The target was a DUF5615 domain-containing protein with this sequence: MRLLLDEMLSRSIAEGLRRRGHDAIALTEDPSWVSLGDAEVLDLARTERRALVTNNVADFRALHLQATEPSAAGHFGIIFLSSRRRRRKSDTGPIIKALEEMLATHAQDDALANSEAWL

The starting nanobody, numbered sequentially along its chain, was: QVQLQESGGGLVQPGGSLRLSCAASGLSVEGNTVSWYRQAPGKERELVATTRATPPRIQYADSVKGRFTISRDNAKNTVSLQMNSLKPEDTAVYYCNLEHRFTSYSVLYWGQGTQVTVSS

A model of the two together, with the target as the first chain:
């Protein structure tokens, strides 16, 4: 499974996962991805075959419902931070640990297709 | 790959009955929370019925209590929704949802839905 981190998350999470051998990138690491709206971010994740990691529950949950309607394009997974983790998002260690457990359990790119996950 | 497939939807007259089935593959329904949701056009997706395995517990939305029955068949790896005394307001796409809890995260899997239409 390959990850895309939303711009609100620290790039050090993606860097830490890459040091551990995982395919993860943050929106903030590619200049061509500056100023994308939420729908564009989810579409980017889909075309890149990446699960999206975000702390923006309300907006991306609405987009999840739209993307999973009949005949919609779908997505490769949306991974939400719980309210506890959202309050502590600058503490990257626990987030990296939870994502690594998820990546070890769900190896295939489509393992979480059209699914929600909660850290 | 975890997949959920709903079946048993269709067109039925008011007062009629339907039985929906959710077949899971890649993961057992045993030990997991399985729920039915529904979504009518232009409305938010709403919970209809839930069956929890640990501890065993069944819950229903007030609008369906006494008319709908959720059940498990662990041997067939399915969860079913028996819908009796159907009303036009029960018209919706019905979705199966399975929540699996891991040590530090949970995953919610969704089926693609089955249409239920209650009309004369």
């Amino acid at each position: 499974m390959r990850l895309l981190l939303d711009e609100m998350l620290s790039r050090s999470i993606a860097e830490g996962l890459r040091r551990r051998g995982h395919d993860a990138i943050a929106l903030t690491e590619d200049p061509s991805w500056v100023s994308l709206g939420d729908a564009e971010v989810l579409d980017l994740a889909r075309t890149e075959r990446r699960a999206l990691v975000t702390n923006n529950v309300a907006d991306f949950r609405a987009l999840h419902l739209q993307a999973t309607e009949p005949s919609a394009a779908g997505h490769f997974g949306i991974i939400f931070l719980s309210s506890r983790r959202r309050r502590r998002k600058s503490d990257t260690g626990p987030i990296i640990k939870a994502l690594e457990e998820m990546l070890a359990t769900h190896a295939q790119d489509d393992a979480l297709a059209n699914s929600e996950a909660w850290l | 790959q975890v997949q959920l497939q709903e079946s048993g939807g269709g067109l039925v007259q008011p007062g009629g009955s339907l039985r929906l089935s959710c077949a899971a593959s890649g993961l057992s329904v045993e030990g997991n929370t399985v729920s039915w949701y529904r979504q009518a056009p232009g409305k938010e997706r709403e919970l209809v019925a839930t069956t929890r395995a640990t501890p065993p517990r069944i819950q229903y939305a007030d609008s369906v209590k006494g008319r709908f029955t959720i059940s498990r068949d662990n041997a067939k790896n399915t969860v079913s929704l028996q819908m009796n005394s159907l009303k036009p307001e029960d018209t919706a796409v019905y979705y199966c949802n399975l929540e699996h809890r891991f040590t530090s995260y949970s995953v919610l899997y969704w089926g693609q839905g089955t249409q239920v239409t209650v009309s004369s």

Every effect on binding described here came from modelled structures and should be read as a prediction, not a measurement.

The first design combined the binder swaps Tyr105→Leu, Ser106→Thr and Tyr109→Gly, all in the CDR3 loop. Tyr105 had rested against target Glu101, Met102, His106 and Leu119 and hydrogen-bonded to that histidine. Ser106 had paired its backbone with that of target Trp118, while Tyr109 had only grazed the surface. The predicted effect was strongly negative, and the starting nanobody remained the baseline, the best design so far. No reliable bound arrangement emerged. Removing two aromatic rings may have cost too much packing, but no single swap could be blamed.

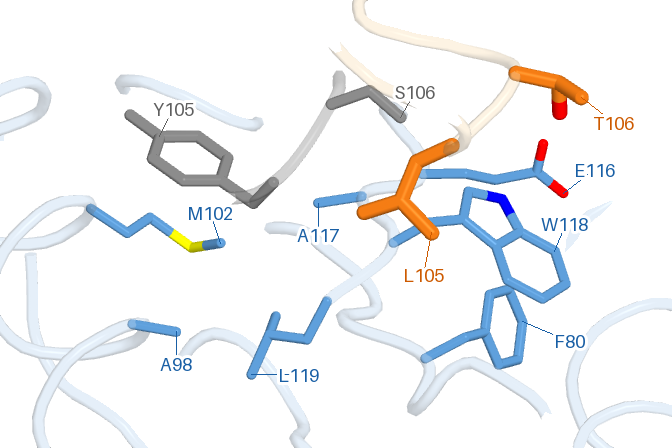
Tyr105→Leu and Ser106→Thr are overlaid on the baseline pose near target Met102, Trp118 and Leu119, with old side chains gray, new ones orange and target residues blue. Throughout, dashed lines are the polar contacts of just the one model drawn; the description keeps to bonds found in a majority of the models.

Thr103→Gly changed a binder residue that had made a backbone hydrogen bond with target Glu101. This swap was predicted to be tolerated, with no real gain, and was not kept. Glycine only brushed that glutamate, and neighbouring binder Ser104 lost its backbone bond to it too. These bonds apparently contributed little in this setting.

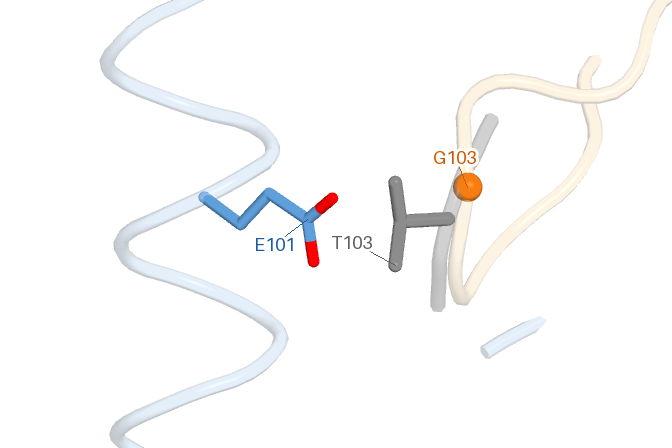
Thr103→Gly is shown beside target Glu101.

Ser104→Met, Val107→Tyr and Tyr109→His were tried together. Binder Ser104 had touched target Ala98 and hydrogen-bonded to target Glu101, Val107 had leaned on target Leu112, and Tyr109 had made only glancing contacts. The combination was predicted to be severely damaging and was dropped. The nanobody could not be placed with confidence, so crowding by the larger residues at 104 and 107 was only a possible explanation.

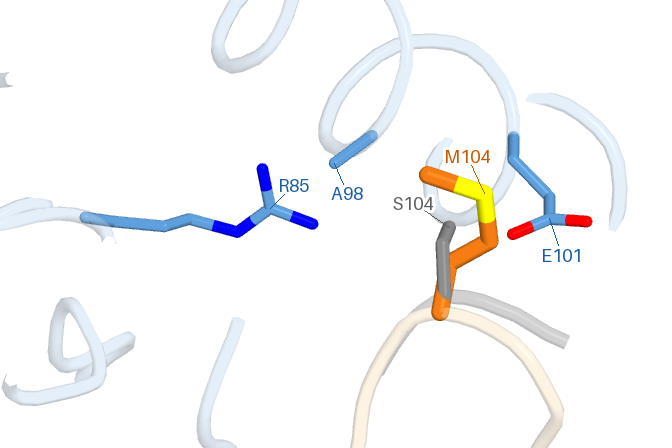
Ser104→Met is shown with target Arg85, Ala98 and Glu101.

Tyr109→Trp enlarged a binder ring that had skimmed target His106, Ala111, Leu112 and Ser115. The predicted effect was neutral, leaving the baseline unchanged. Tryptophan settled against target Ser115, while binder Ser104 gained a backbone hydrogen bond with target Arg85 and binder Leu108 packed against target Glu116. Extra contacts thus did not automatically make a better design.

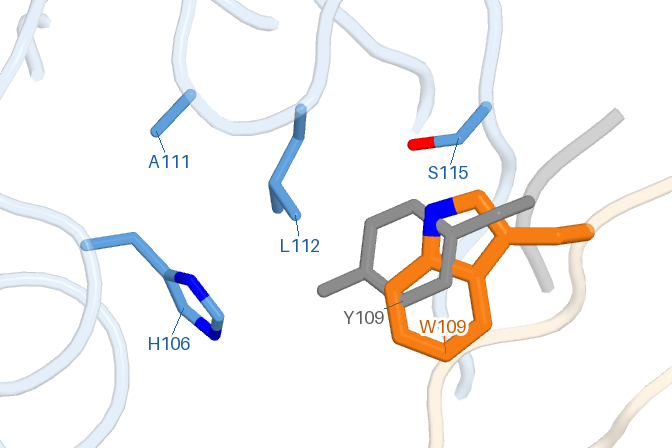
Tyr109→Trp is shown among target His106, Ala111, Leu112 and Ser115.

Leu108→His altered a CDR3 residue whose backbone had hydrogen-bonded to the backbone of Glu116, in a target strand. It was predicted to be advantageous and became part of the baseline. Histidine kept the same bond and added no contact, so the contacts did not explain the gain. A more polar side chain may simply have suited the neighbourhood of the charged glutamate.

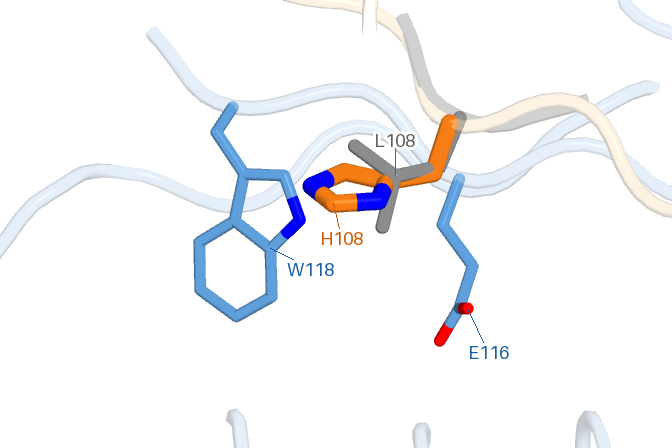
Leu108→His is shown beside target Glu116 and Trp118.

On this baseline, Ser106→Gly was paired with Val107→His. The binder's serine had bonded backbone to backbone with target Trp118, and its valine had contacted target Leu112. A strongly negative effect was predicted, and neither swap was kept. The modelling gave no dependable complex. Glycine could have loosened the paired segment, and histidine could have fitted poorly where a small hydrophobic residue had sat.

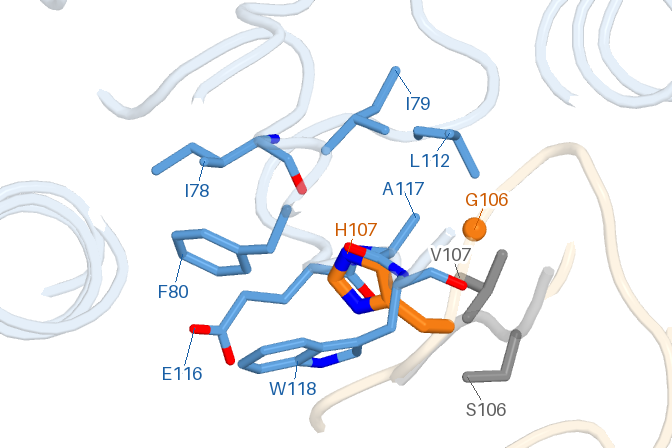
Val107→His and Ser106→Gly are overlaid on the baseline pose near target Leu112, Ala117 and Trp118.

The next design carried Glu30→Arg and His108→Phe. Binder Glu30, in CDR1, had made no lasting contact with the target, whereas His108 had held the backbone bond to target Glu116. The pair was predicted to be damaging, so the baseline stood. Arg30 found no steady partner, and Phe108 preserved the bond while adding packing against target Trp118. The result was consistent with a preference for polar residues at 108, although the charge reversal at 30 could also have mattered.

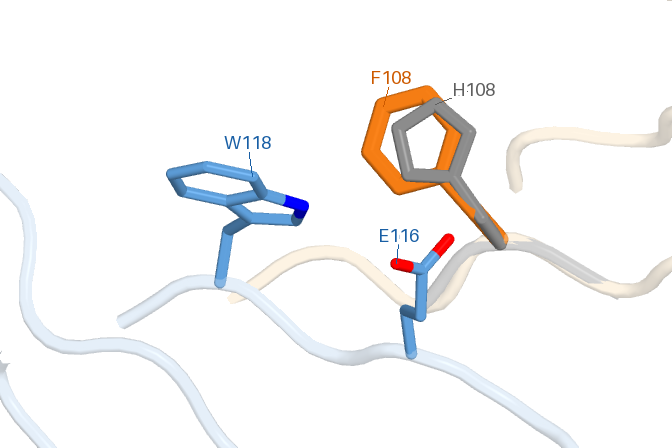
His108→Phe is shown with target Glu116 and Trp118.

Tyr105→Asp replaced the binder ring that had lain against target Glu101, Met102, His106 and Leu119. Its predicted effect was strongly negative, and tyrosine stayed. No trustworthy binding mode was found. Aspartate probably failed on two grounds: it offered little nonpolar surface to the target's methionine and leucine, and it brought a negative charge close to a glutamate.

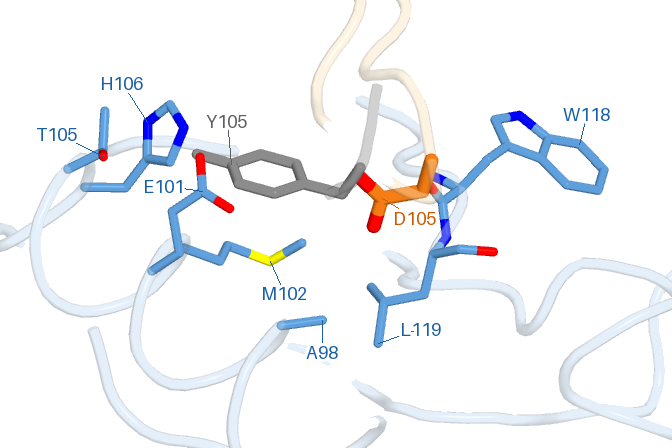
Tyr105→Asp is overlaid on the baseline pose among target Glu101, Met102, His106 and Leu119.

Ser28→Thr, Phe102→Tyr and Ser104→Leu followed. Binder Ser28, in CDR1, had lacked a steady partner, Phe102 had covered target Thr105 and His106, and Ser104 had hydrogen-bonded to target Glu101. The predicted effect was positive, and all three entered the baseline. Thr28 remained unengaged, and Tyr102 covered the same residues as before. Leu104 gave up serine's side-chain bond but kept the backbone one, and lay along Lys97, Ala98 and Glu101 of a target helix. Binder Thr103 lost its backbone bond to that glutamate. Because lysine and glutamate have nonpolar stems, leucine's broader packing was a plausible source of the gain, though it was not tested alone.

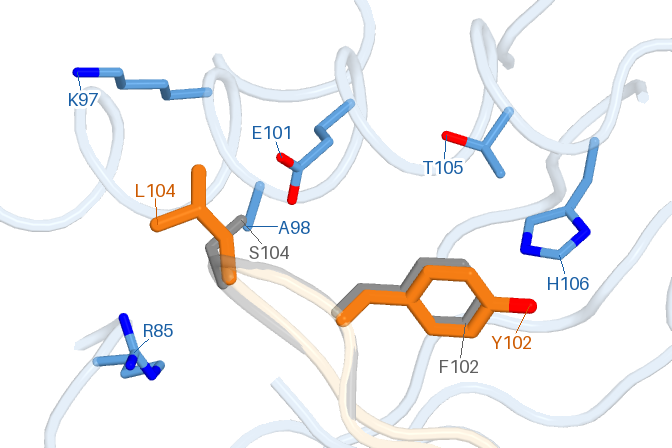
Ser104→Leu and Phe102→Tyr are shown with target Lys97, Ala98, Glu101, Thr105 and His106.

Another design joined Leu104→Glu, Ser106→Ile and Tyr109→Asn. In the baseline, Leu104 had lain along the target helix, Ser106 had paired with target Trp118, and Tyr109 had touched the target only lightly. These swaps were predicted to be highly damaging and were discarded. Yet Glu104 formed a salt bridge with target Arg85, Ile106 kept the backbone pairing, and Asn109 hydrogen-bonded to target Ser115. Packing against target Lys97 disappeared, and the new polar bonds may not have repaid the cost of stripping water from those groups.

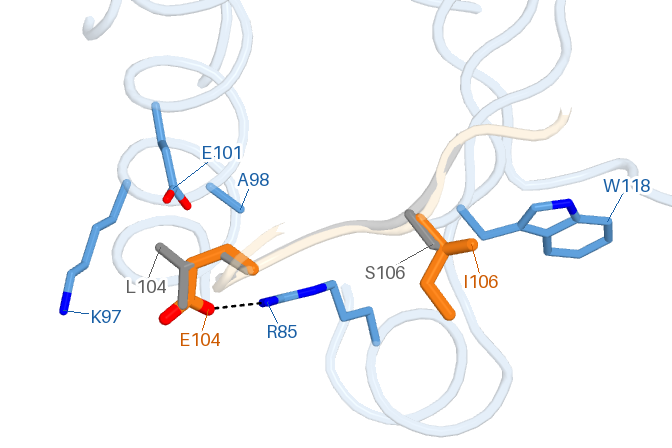
Leu104→Glu and Ser106→Ile are shown with target Arg85, Lys97, Glu101 and Trp118.

Ser106→Val changed only the binder residue paired with target Trp118. Valine was predicted to be tolerated but no better, so serine remained. The bond between the backbones persisted, suggesting that the main chain did the work here and the serine hydroxyl was dispensable.

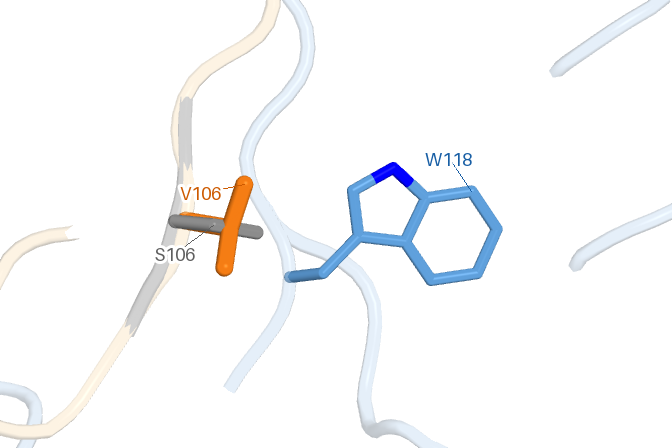
Ser106→Val is shown beside target Trp118.

Tyr105→Ile came with His108→Ser. Binder Tyr105 had contacted target Glu101, Met102, His106 and Leu119, and His108 had paired with target Glu116. This design was predicted to be advantageous and became the baseline. Ile105 lost the packing and hydrogen bond to target His106 but kept the other partners, reached target Ala98 and made a backbone hydrogen bond with target Glu101. Ser108 maintained the strand pairing. In the binder framework, Gln1 gained contacts with target Asp110 and Ala111, and Arg45 hydrogen-bonded to target Thr68, while CDR3 Val107 left target Leu112. A compact hydrophobe at 105 may have let the nanobody settle differently, but the two swaps' contributions could not be separated.

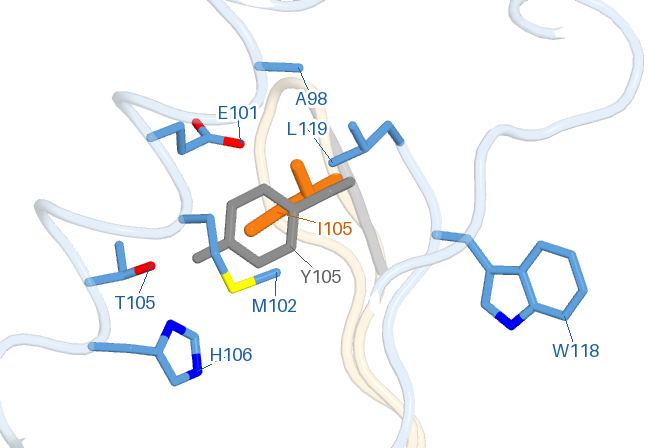
Tyr105→Ile is shown among target Ala98, Glu101, Met102, His106 and Leu119.

Tyr102→Asn was then combined with Ser108→His. The binder's Tyr102 had rested on target Thr105 and His106, and Ser108 had bonded to the backbone of target Glu116. The predicted effect was sharply negative, and the baseline held. His108 kept the backbone bond, but Asn102 merely grazed target Glu101. Binder Thr103 lost its bonds to that glutamate and Leu104 slipped off target Lys97, although Val107 gained contact with target Met102. Since histidine had served at 108 earlier, loss of the ring at 102 was the likelier cause.

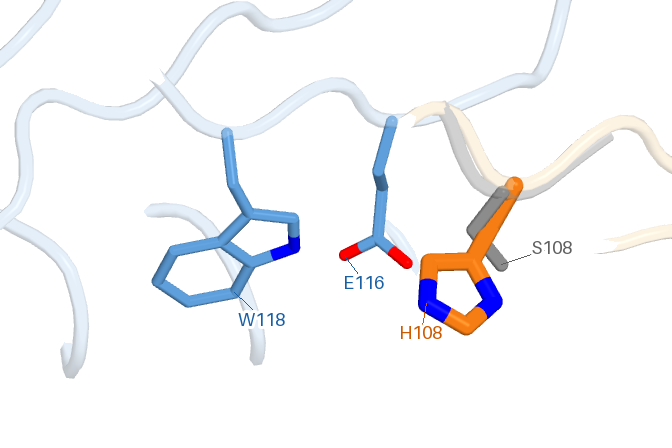
Ser108→His is shown beside target Glu116 and Trp118.

Ile105→Pro and Tyr109→His were made together. Binder Ile105 had nestled among target Ala98, Glu101, Met102 and Leu119, and Tyr109 by then both touched and hydrogen-bonded to target His106. Predicted to be severely damaging, the pair was set aside. No convincing complex was obtained. Proline lacks an amide hydrogen and restricts the backbone, so it may have disrupted the hydrogen bonding around 105, though the swap at 109 could have contributed.

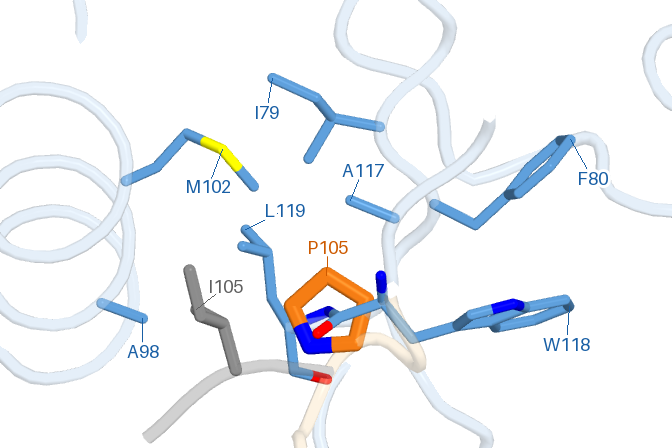
Ile105→Pro is overlaid on the baseline pose near target Ala98, Met102, Trp118 and Leu119.

Leu104→Asn put a polar residue of similar size where the binder had contacted target Lys97, Ala98 and Glu101. The predicted effect was negative, and leucine was retained. Asparagine preserved the backbone hydrogen bond but packed only against the alanine. This single swap supported the inference that nonpolar contact along the helix was useful at 104.

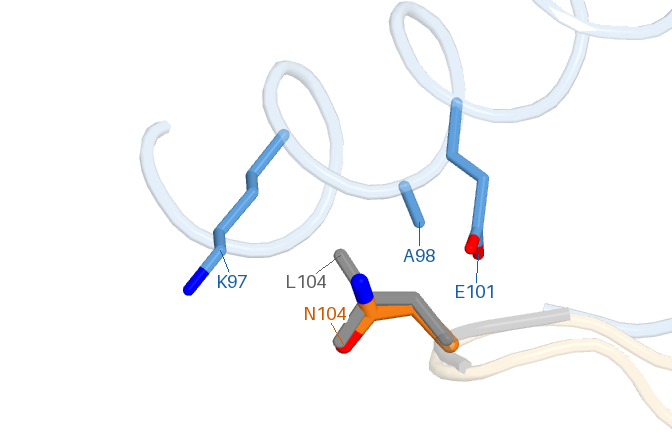
Leu104→Asn is shown with target Lys97, Ala98 and Glu101.

Val29→Ile accompanied Thr103→Arg. Binder Val29, in CDR1, had made no persistent contact, while Thr103 in this baseline had both backbone and side-chain hydrogen bonds with target Glu101. The design was predicted to be very damaging and was not adopted. Ile29 stayed unengaged, and Arg103 formed a salt bridge with the glutamate in place of those bonds. Meanwhile, binder Tyr102 came away from target Thr105 and His106, and Leu104 from target Lys97. Accommodating the long arginine may have pulled its neighbours off the helix, although an indirect effect of Ile29 was not excluded.

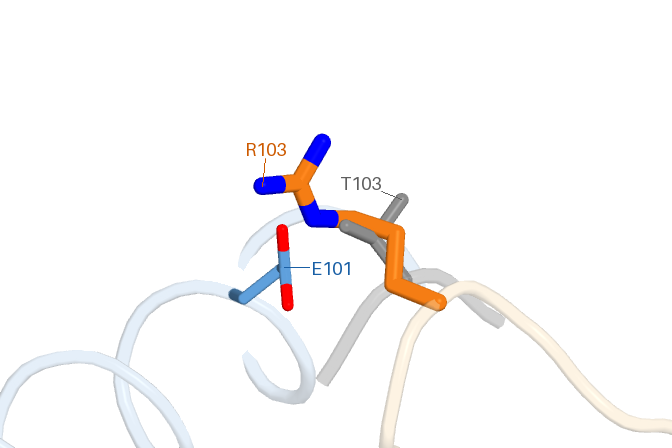
Thr103→Arg is shown beside target Glu101.

The best design overall carried Ser28→Thr, Phe102→Tyr, Ser104→Leu, Tyr105→Ile and Leu108→Ser, and their combined predicted effect relative to the start was strongly positive. Its sequence was: QVQLQESGGGLVQPGGSLRLSCAASGLTVEGNTVSWYRQAPGKERELVATTRATPPRIQYADSVKGRFTISRDNAKNTVSLQMNSLKPEDTAVYYCNLEHRYTLISVSYWGQGTQVTVSS

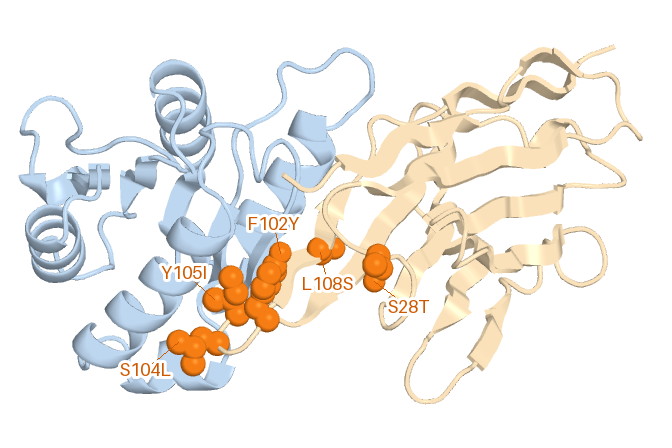
The final complex is shown with the target pale blue, the binder pale orange and the side chains that differ from the start as orange spheres.

Against this target, the predictions favored a binder whose CDR3 packed along the helix from target Lys97 to Thr105 while pairing with the strand at target Glu116 and Trp118. On the helix side, they favored an aromatic ring at binder position 102, leucine at 104 and a hydrophobic residue such as isoleucine at 105, with a small residue at 103. On the strand side, binder positions 106 and 108 worked through their backbones: serine or valine served at 106, and polar serine or histidine appeared at 108 in the improved designs. Those designs also kept Val107 and a large aromatic residue at 109, with supporting contacts from framework Gln1 and Arg45.

The predictions disfavored aspartate at binder position 105 and asparagine at 104, as well as combinations that put proline at 105, glycine at 106 or a ring at 107, or removed the ring at 102. Designs that gained a salt bridge while giving up packing on the helix fared much worse, so the modelled preference was for close nonpolar contact and intact backbone pairing.